# Editing a minibinder against a bacterial GIY-YIG domain protein

The target is a bacterial protein containing a GIY-YIG domain, a compact fold found in many nucleases. The site is a patch of beta sheet, together with neighboring helices and the C-terminal tail, where aromatic and aliphatic side chains lie alongside several glutamates. Every structure and outcome described here is computed, and none has been measured.

Target sequence: MGKTYFVYILASRKYGALYIGVTNDLVGRVYTHREELVRGQTSRYHIHSLVYFEVFEDIDEAILREKRLKKWRRAWKIELIEQGNPEWTDLYPELAAHW

Starting minibinder, 66 residues: QEELTEEEKALTKKLMKKVMKAFKDPKAFFDALLKALAKQRKQGMSWAKQMKFLKEANAERRRLLQ

Predicted starting complex, target first:
Amino acid sequence: MGKTYFVYILASRKYGALYIGVTNDLVGRVYTHREELVRGQTSRYHIHSLVYFEVFEDIDEAILREKRLKKWRRAWKIELIEQGNPEWTDLYPELAAHW
Amino acid sequence: QEELTEEEKALTKKLMKKVMKAFKDPKAFFDALLKALAKQRKQGMSWAKQMKFLKEANAERRRLLQ
Repeated sequence: MGKTYFVYILASRKYGALYIGVTNDLVGRVYTHREELVRGQTSRYHIHSLVYFEVFEDIDEAILREKRLKKWRRAWKIELIEQGNPEWTDLYPELAAHW
Repeated sequence: QEELTEEEKALTKKLMKKVMKAFKDPKAFFDALLKALAKQRKQGMSWAKQMKFLKEANAERRRLLQ
């Protein structure tokens, strides 16, 4: 996937802890987070459900978006997630089905 | 949930045709799907509209593979 980049949000559960990242390999990065949970290497912050993502073809746009989202209020991040994923369903299986 | 504008309908139809040309090859399909989502974002389409496209593309692919 040499020309796409992703800004994504992971959640520990609905209304739980949120993690925002950027990557060029969404499926692989989320797999890594999920593997850490399986091995029991995380403590209180088992943040592994993919609840939101945006796709970019420009890395500078993706990096800028990630920085902006990290500064958003928690309530605004929740509102963003719920616009398209009101139940906070883990989107990883939908994406991983093609790998 | 907002309805698509006429411009968004035209783009979405064009993108779906392009994505579905790759339905037999999982990697090509996924790459085309991701690029289509990026174009929808750049056009200003909401996250909700992008997710609807994703789900519809996946469902149509499953139908074609039966």

In the starting model, the binder's second helix lies along the target strand carrying Phe53, Val55 and Phe56, and offers positive charges to the target's Glu57 and Glu61. Its third helix reaches from the target's Tyr52 and Gly84 toward Glu94 and His98. Each trial edits the running best, initially the starting design, and is compared with it.

## Trial 1: Asp31Asn/Leu54Lys

The binder's Asp31, in helix 2, only grazes the target's Met1, while Leu54, in helix 3, rests against the target's Glu94. With asparagine and lysine in their places, the design comes out far behind in the prediction.

It has no reliable placement on the target, so there are no new contacts to inspect. Lysine near a glutamate looks attractive, but leucine may supply nonpolar packing that a charged group disrupts. Either edit could be responsible.

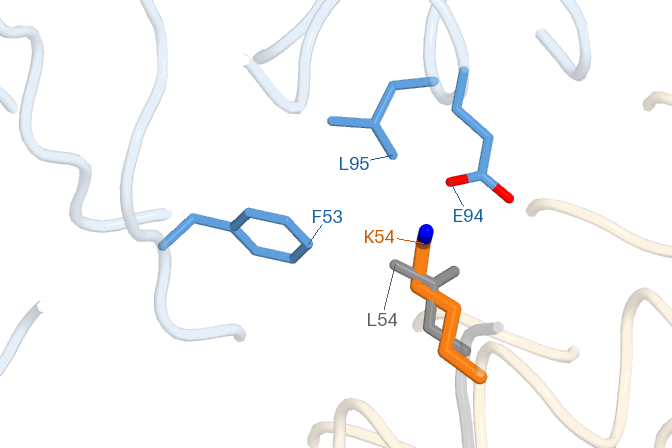
Leu54Lys beside target Phe53, Glu94 and Leu95, with the old side chain in gray, the new one in orange and target residues in blue. Each close-up shows one of several predicted models, with close polar atoms joined by dashes; the description keeps to bonds found in a majority of the models.

## Trial 2: Arg41Lys/Trp47Phe

The binder's Arg41, in helix 2, hydrogen bonds to the backbone of target Val55, lies against Phe56 and forms a salt bridge with Glu61. In helix 3, Trp47 nestles among target Tyr52, Phe53, Gln83, Gly84 and Leu91 and hydrogen bonds to the Ile81 backbone. These conservative swaps put the design far behind.

Lys41 touches target Val55 and Phe56 without the hydrogen bond or salt bridge, and the binder's Lys39 and Lys42 lose their salt bridges too. Phe47 keeps most of tryptophan's neighbors but lacks its hydrogen bond. The wider losses along helix 2 suggest that lysine cannot replace arginine's broad, flat guanidinium group.

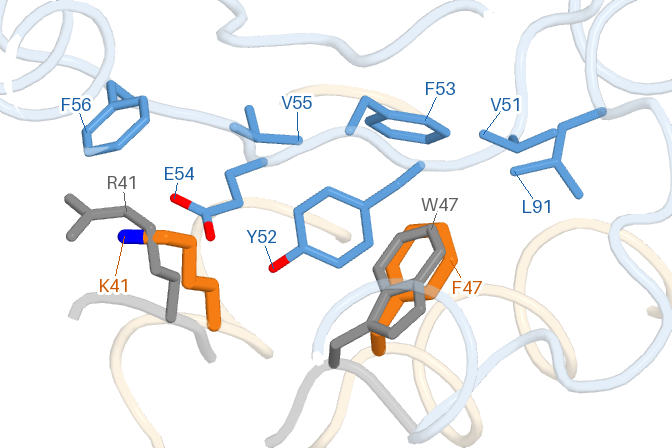
Arg41Lys/Trp47Phe with the target strand from Val51 to Phe56 and target Leu91.

## Trial 3: Ala38Phe

Ala38, in the binder's helix 2, sits against target Val55, Phe56 and Glu57. Enlarging it to phenylalanine leaves the design far behind in the prediction.

The ring reaches no new partners, while the binder's Lys39 and Arg41 lose their salt bridges and its Phe30 leaves target Trp99. A small side chain here probably lets the helix approach closely enough for its charges to pair.

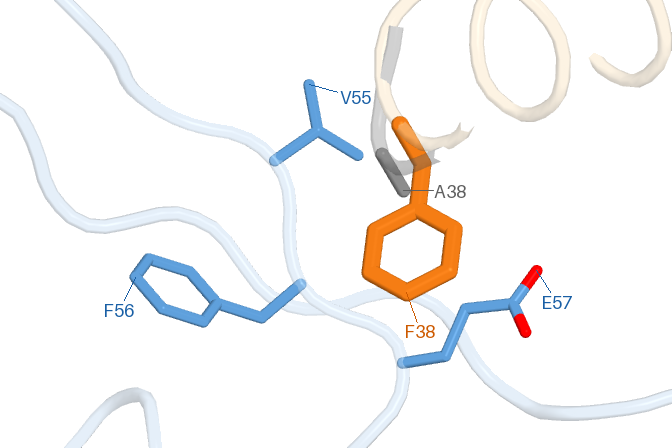
Ala38Phe against target Val55, Phe56 and Glu57.

## Trial 4: Trp47Phe/Lys55Arg

The binder's Trp47, in the pocket by target Tyr52 and Phe53, again becomes phenylalanine. Farther along helix 3, Lys55, which only brushes target Glu94, becomes arginine. This pair comes out ahead, and both edits are carried forward.

Arg55 lies against target Glu94 and forms a salt bridge with it, although the binder's Leu54 and Asn58 lose their contacts there. Phe47 still meets target Tyr52, Phe53, Gly84 and Leu91. The salt bridge is a plausible source of the gain, but neither edit is isolated. Phenylalanine appears acceptable, which casts more suspicion on Arg41Lys in trial 2.

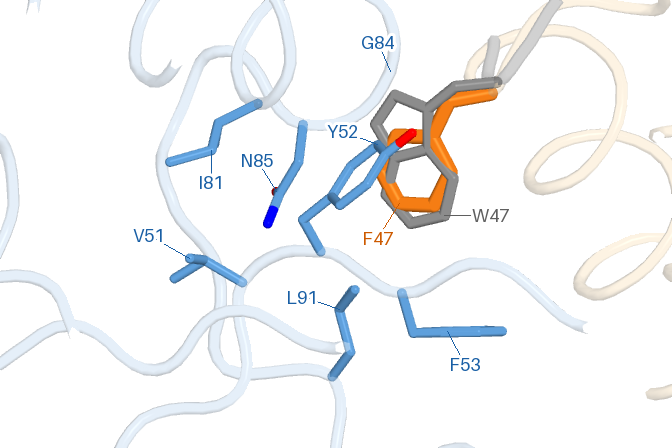
Trp47Phe among target Tyr52, Phe53, Ile81, Gly84 and Leu91.

## Trial 5: Phe47Glu/Met51Ser

The binder's Phe47 occupies that pocket, and Met51, a helical turn away, touches target Phe53 and Leu91. With glutamate and serine there, the variant falls far behind the running best.

The prediction cannot place it with confidence. The likely reason is that both edits remove nonpolar surface, and burying a glutamate would mean stripping water from a charge with no partner to compensate.

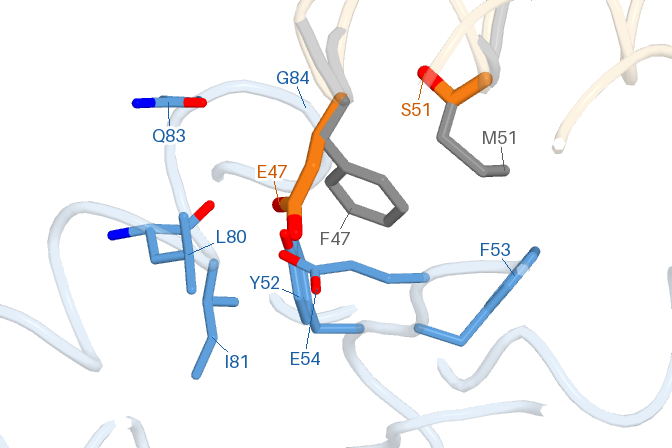
Phe47Glu/Met51Ser overlaid on the earlier design's pose, near target Tyr52, Phe53, Gln83 and Gly84.

## Trial 6: Ala48Tyr/Asn58Thr

Both positions are in the binder's helix 3: Ala48 skims target Gln83 and Gly84, and Asn58 hydrogen bonds to target His98. The edited design comes out about level, so the running best stays.

Tyr48 makes no more contact than alanine, and Thr58 touches target His98 without the hydrogen bond. The binder's Leu34 gains target Trp99, while its Phe29 and Phe30 shed contacts. These positions seem to have some latitude, although opposing effects could be canceling.

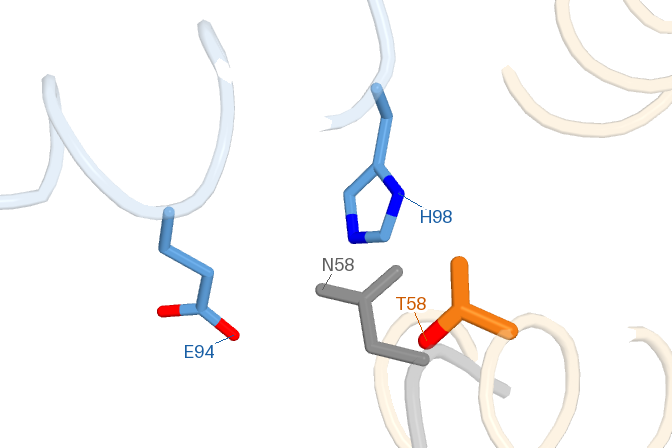
Asn58Thr beside target Glu94 and His98.

## Trial 7: Ser46Arg

Ser46 lies in the binder's loop just before helix 3 and has no consistent contact with the target. Arginine here comes out ahead in the prediction and joins the running best.

Arg46 leans on target Gln83, and the binder's Phe47 and Ala48 gain backbone hydrogen bonds to that residue, with Ala48 also settling against it. The long side chain may help seat the start of helix 3. That apparently outweighs the contacts that the binder's Phe29 and Phe30 lose with target His98, Val27 and Leu95.

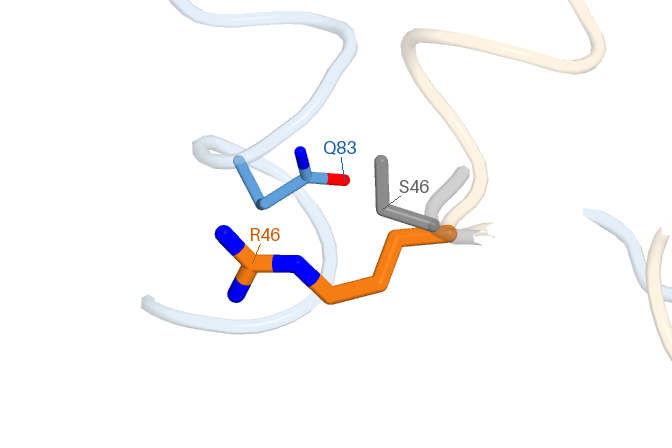
Ser46Arg next to target Gln83.

## Trial 8: Arg46Ser/Arg55Ala

The binder's Arg46, resting on target Gln83, returns to serine, and Arg55, paired with target Glu94, shrinks to alanine. The result lands far behind.

The backbone hydrogen bonds to target Gln83 disappear, and Ala55 hardly reaches Glu94. Some older contacts return, including the hydrogen bond from the binder's Asn58 to target Glu94, but they seem a poor exchange for the support lost along helix 3.

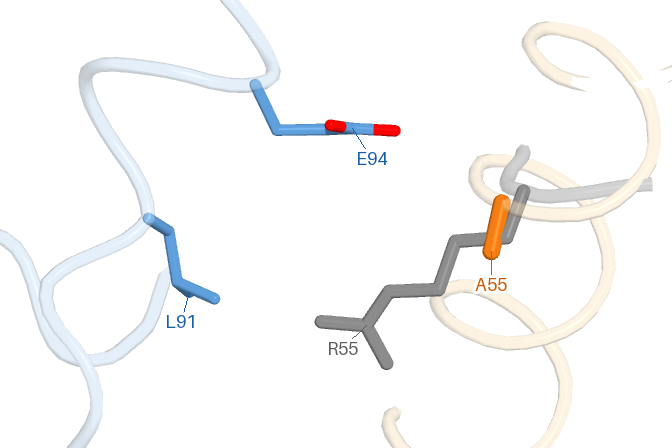
Arg55Ala near target Leu91 and Glu94.

## Trial 9: Phe30Val/Arg55Pro

Phe30, in the binder's helix 2, touches target Trp99, and Arg55 holds its salt bridge with target Glu94. Substituting valine and proline sends the design far behind in the prediction.

No dependable binding arrangement emerges. Proline removes the charge and lacks the backbone NH that a helix uses for hydrogen bonding, so it may distort helix 3. Losing the aromatic ring could also contribute.

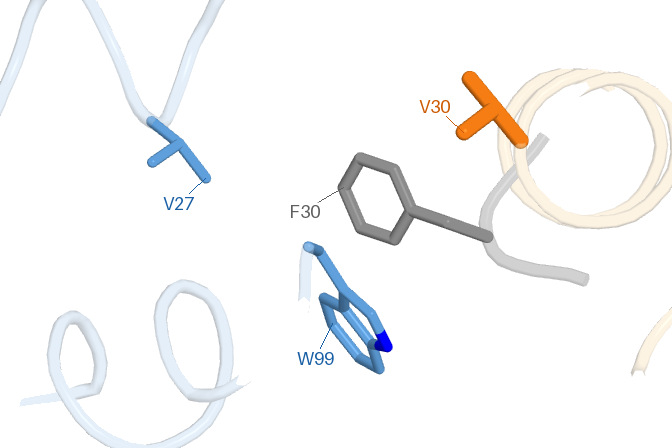
Phe30Val overlaid on the earlier design's pose, with target Val27 and Trp99.

## Trial 10: Leu33Ile/Arg41Met

In the binder's helix 2, Leu33 has no lasting target contact, whereas Arg41 engages target Val55, Phe56 and Glu61. The version with isoleucine and methionine comes out far behind.

Met41 touches target Glu54 and Phe56, the binder shifts, and its Lys39 and Arg46 lose their partners. Methionine offers length without arginine's charge or hydrogen bond donors, which probably help position the helix. An effect of Ile33 on the binder's own fold is also possible.

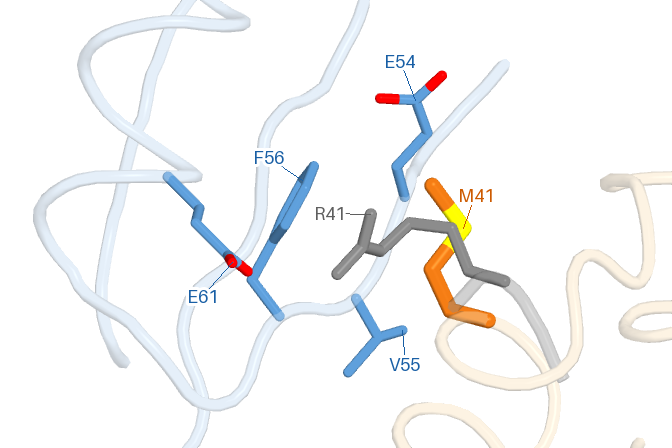
Arg41Met with target Glu54, Val55, Phe56 and Glu61.

## Trial 11: Arg46Ser/Arg55Lys

The binder arginines that meet target Gln83 and Glu94 both revert to their original residues, leaving Trp47Phe as the only difference from the start. This design trails far behind the running best.

Lys55 touches target Glu94 without forming a salt bridge, and the backbone hydrogen bonds to Gln83 vanish. Contacts gained by the binder's Lys27, Phe29 and Phe30 apparently do not compensate. Phe47 alone therefore does not account for the progress so far.

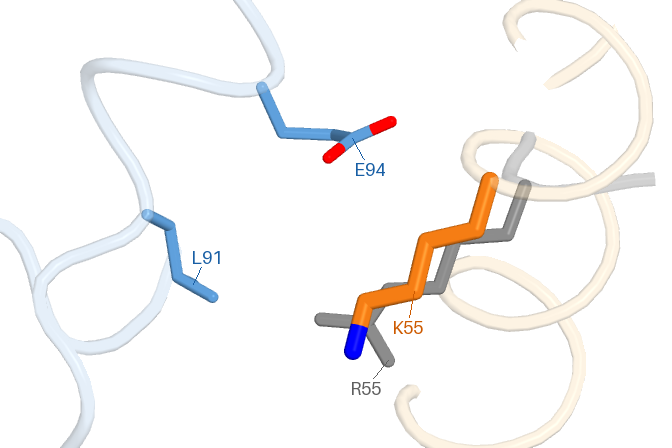
Arg55Lys beside target Leu91 and Glu94.

## Trial 12: Phe47Ser

The ring of the binder's Phe47 sits among target Tyr52, Phe53, Gly84 and Leu91. Changing just this residue to serine puts the design far behind in the prediction.

The model no longer settles on a credible complex. Serine is small and polar and would leave the pocket largely empty. Consistent with trial 5, this points to the aromatic ring as an anchor for the interface.

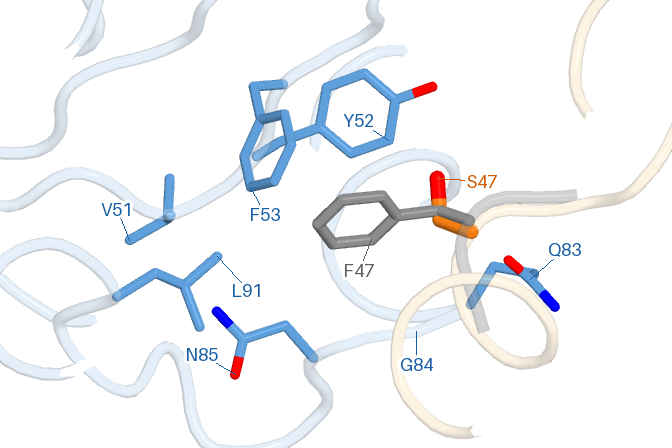
Phe47Ser overlaid on the earlier design's pose, among target Tyr52, Phe53, Gln83, Gly84 and Leu91.

## Trial 13: Leu37Phe/Arg46Tyr

Leu37, in the binder's helix 2, contacts target Phe53 and Val55, and Arg46 contacts target Gln83. Making both aromatic leaves the variant far behind.

Phe37 keeps leucine's partners, but the binder's neighboring Ala38 loses target Val55 and Phe56, and Lys42 replaces Lys39 as the partner of target Glu57. Tyr46 finds no stable contact. The larger residue at 37 may prop the helix away from the strand, though its effect cannot be separated from the loss of Arg46.

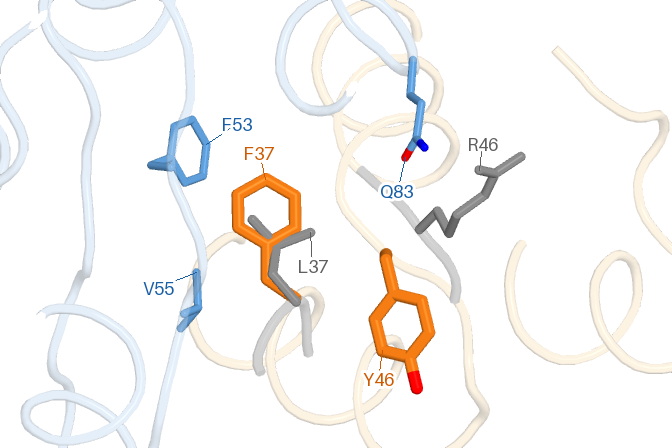
Leu37Phe/Arg46Tyr with target Phe53, Val55 and Gln83.

## Trial 14: Arg55Gln

The binder's Arg55, salt-bridged to target Glu94, becomes glutamine, which is polar but neutral. In the prediction, it comes out far behind.

Gln55 makes only glancing contact with target Glu94. The binder's Asn58 regains a hydrogen bond there, but Ala48 loses its hold on target Gln83. This single edit shows that Arg55 matters in the model, probably through its combination of reach and charge.

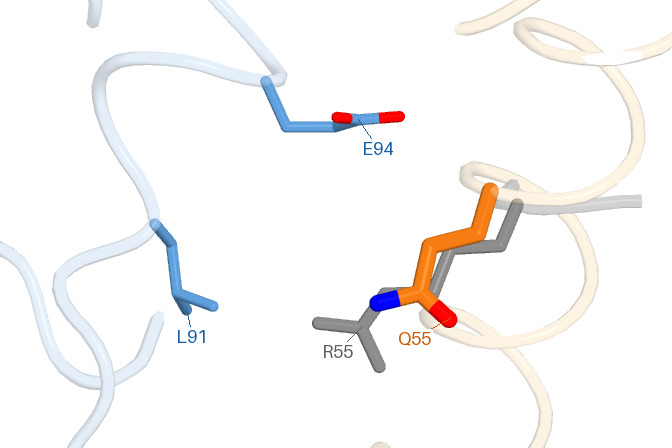
Arg55Gln near target Leu91 and Glu94.

## Trial 15: Asp31Leu/Leu54His

In the running best, the binder's Asp31 has no regular target partner, and Leu54 again lies against target Glu94. With leucine at 31 and histidine at 54, the design drops far behind.

Its position on the target is too uncertain for contacts to explain the result. As in trial 1, a more polar residue at 54 may upset packing, but both trials also remove Asp31, so the cause remains open.

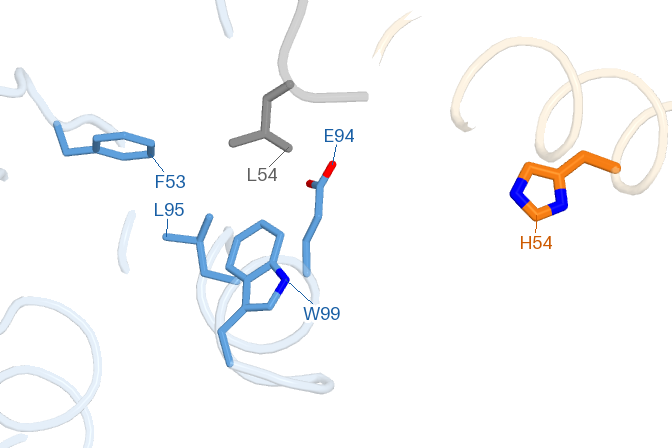
Leu54His overlaid on the earlier design's pose, near target Phe53, Glu94, Leu95 and Trp99.

## Trial 16: Leu37Met/Arg41Phe

The binder's Leu37 covers target Phe53 and Val55, while Arg41 links the target's Val55 backbone, Phe56 and Glu61. Methionine and phenylalanine at these positions come out far behind.

Met37 retains only target Phe53, and Phe41 touches target Glu54 and Phe56 with none of arginine's polar bonds. The backbone hydrogen bonds to target Gln83 also go. Every replacement tried at 41 loses the same hydrogen bond and salt bridge, suggesting that they matter, although each came with another edit.

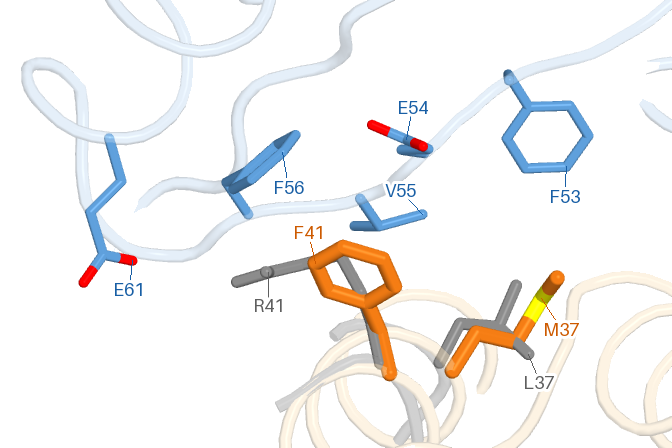
Leu37Met/Arg41Phe along target Phe53 to Phe56, with target Glu61.

## Trial 17: Ala38Ile/Lys39Arg

The binder's Ala38 fits against target Val55, Phe56 and Glu57, and Lys39 forms a salt bridge with that glutamate. Isoleucine and arginine put the design behind, by a more moderate margin.

Ile38 keeps alanine's partners, but Arg39 has no sustained contact, and the binder's Lys42 pairs with target Glu57 instead. Ala48 loses its backbone hydrogen bond to target Gln83. Bulk at 38 may again be unhelpful, or arginine may suit position 39 less well than lysine.

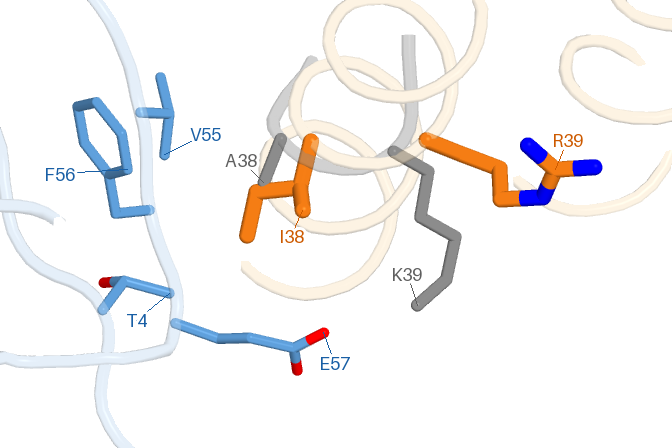
Ala38Ile/Lys39Arg with target Thr4, Val55, Phe56 and Glu57.

## Trial 18: Leu34Met/Asn58Lys

Leu34, in the binder's helix 2, touches target Phe6, while Asn58, in helix 3, now has no persistent target contact. With methionine and lysine, the design comes out ahead in the prediction, and both edits are kept.

Met34 reaches target Val55 as well as Phe6, and Lys58 hydrogen bonds to the backbone of target Glu94 and Ala97. The binder's Phe30 also regains target Val27. Longer, flexible side chains plausibly span gaps at both positions, but neither edit can take sole credit.

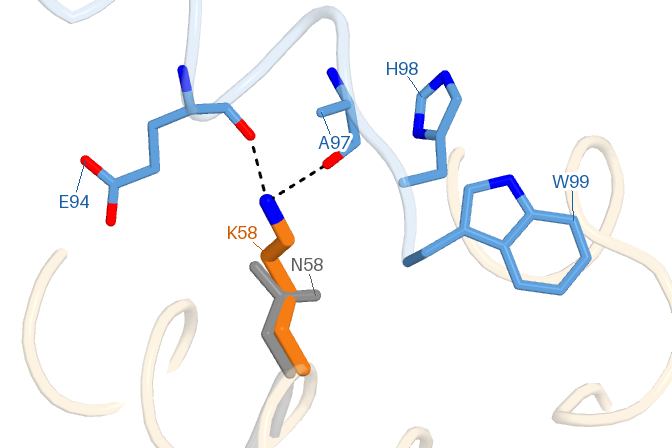
Asn58Lys beside target Glu94, Ala97, His98 and Trp99.

## The final design: Leu34Met/Ser46Arg/Trp47Phe/Lys55Arg/Asn58Lys

The overall best combines the edits from trials 4, 7 and 18. It comes out far ahead of the starting design, with a confidently predicted interface.

Final sequence: QEELTEEEKALTKKLMKKVMKAFKDPKAFFDALMKALAKQRKQGMRFAKQMKFLREAKAERRRLLQ

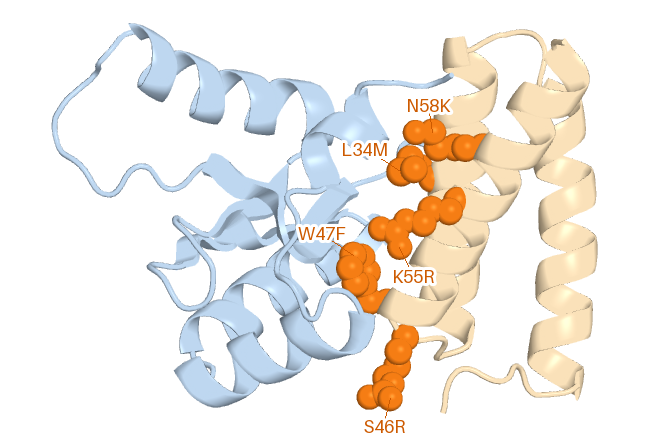
The whole final complex, with the target in pale blue, the binder in pale orange and side chains that differ from the start as orange spheres.

## What this target wants from a binder

The predictions favor a nonpolar center with an aromatic residue at binder position 47, in the pocket formed by target Tyr52, Phe53, Gly84 and Leu91. The binder's Met34, Leu37 and Met51 cover the adjoining sheet, and a small alanine at 38 appears to keep helix 2 close.

Around that center, they favor long, positive binder side chains: Arg41 for the target's Val55 backbone and Glu61, Arg46 for Gln83, and Arg55 for Glu94. Single edits support the last two. Binder lysines at 39 and 42 pair with target Glu57 and Glu61, and one at 58 reaches the backbone near the target's tail.

They disfavor a small polar or acidic residue at binder position 47, bulk at 38 and a neutral residue at 55. Paired edits also argue, less directly, against replacing the binder's Arg41 or Leu37, or changing Asp31 and Leu54 together.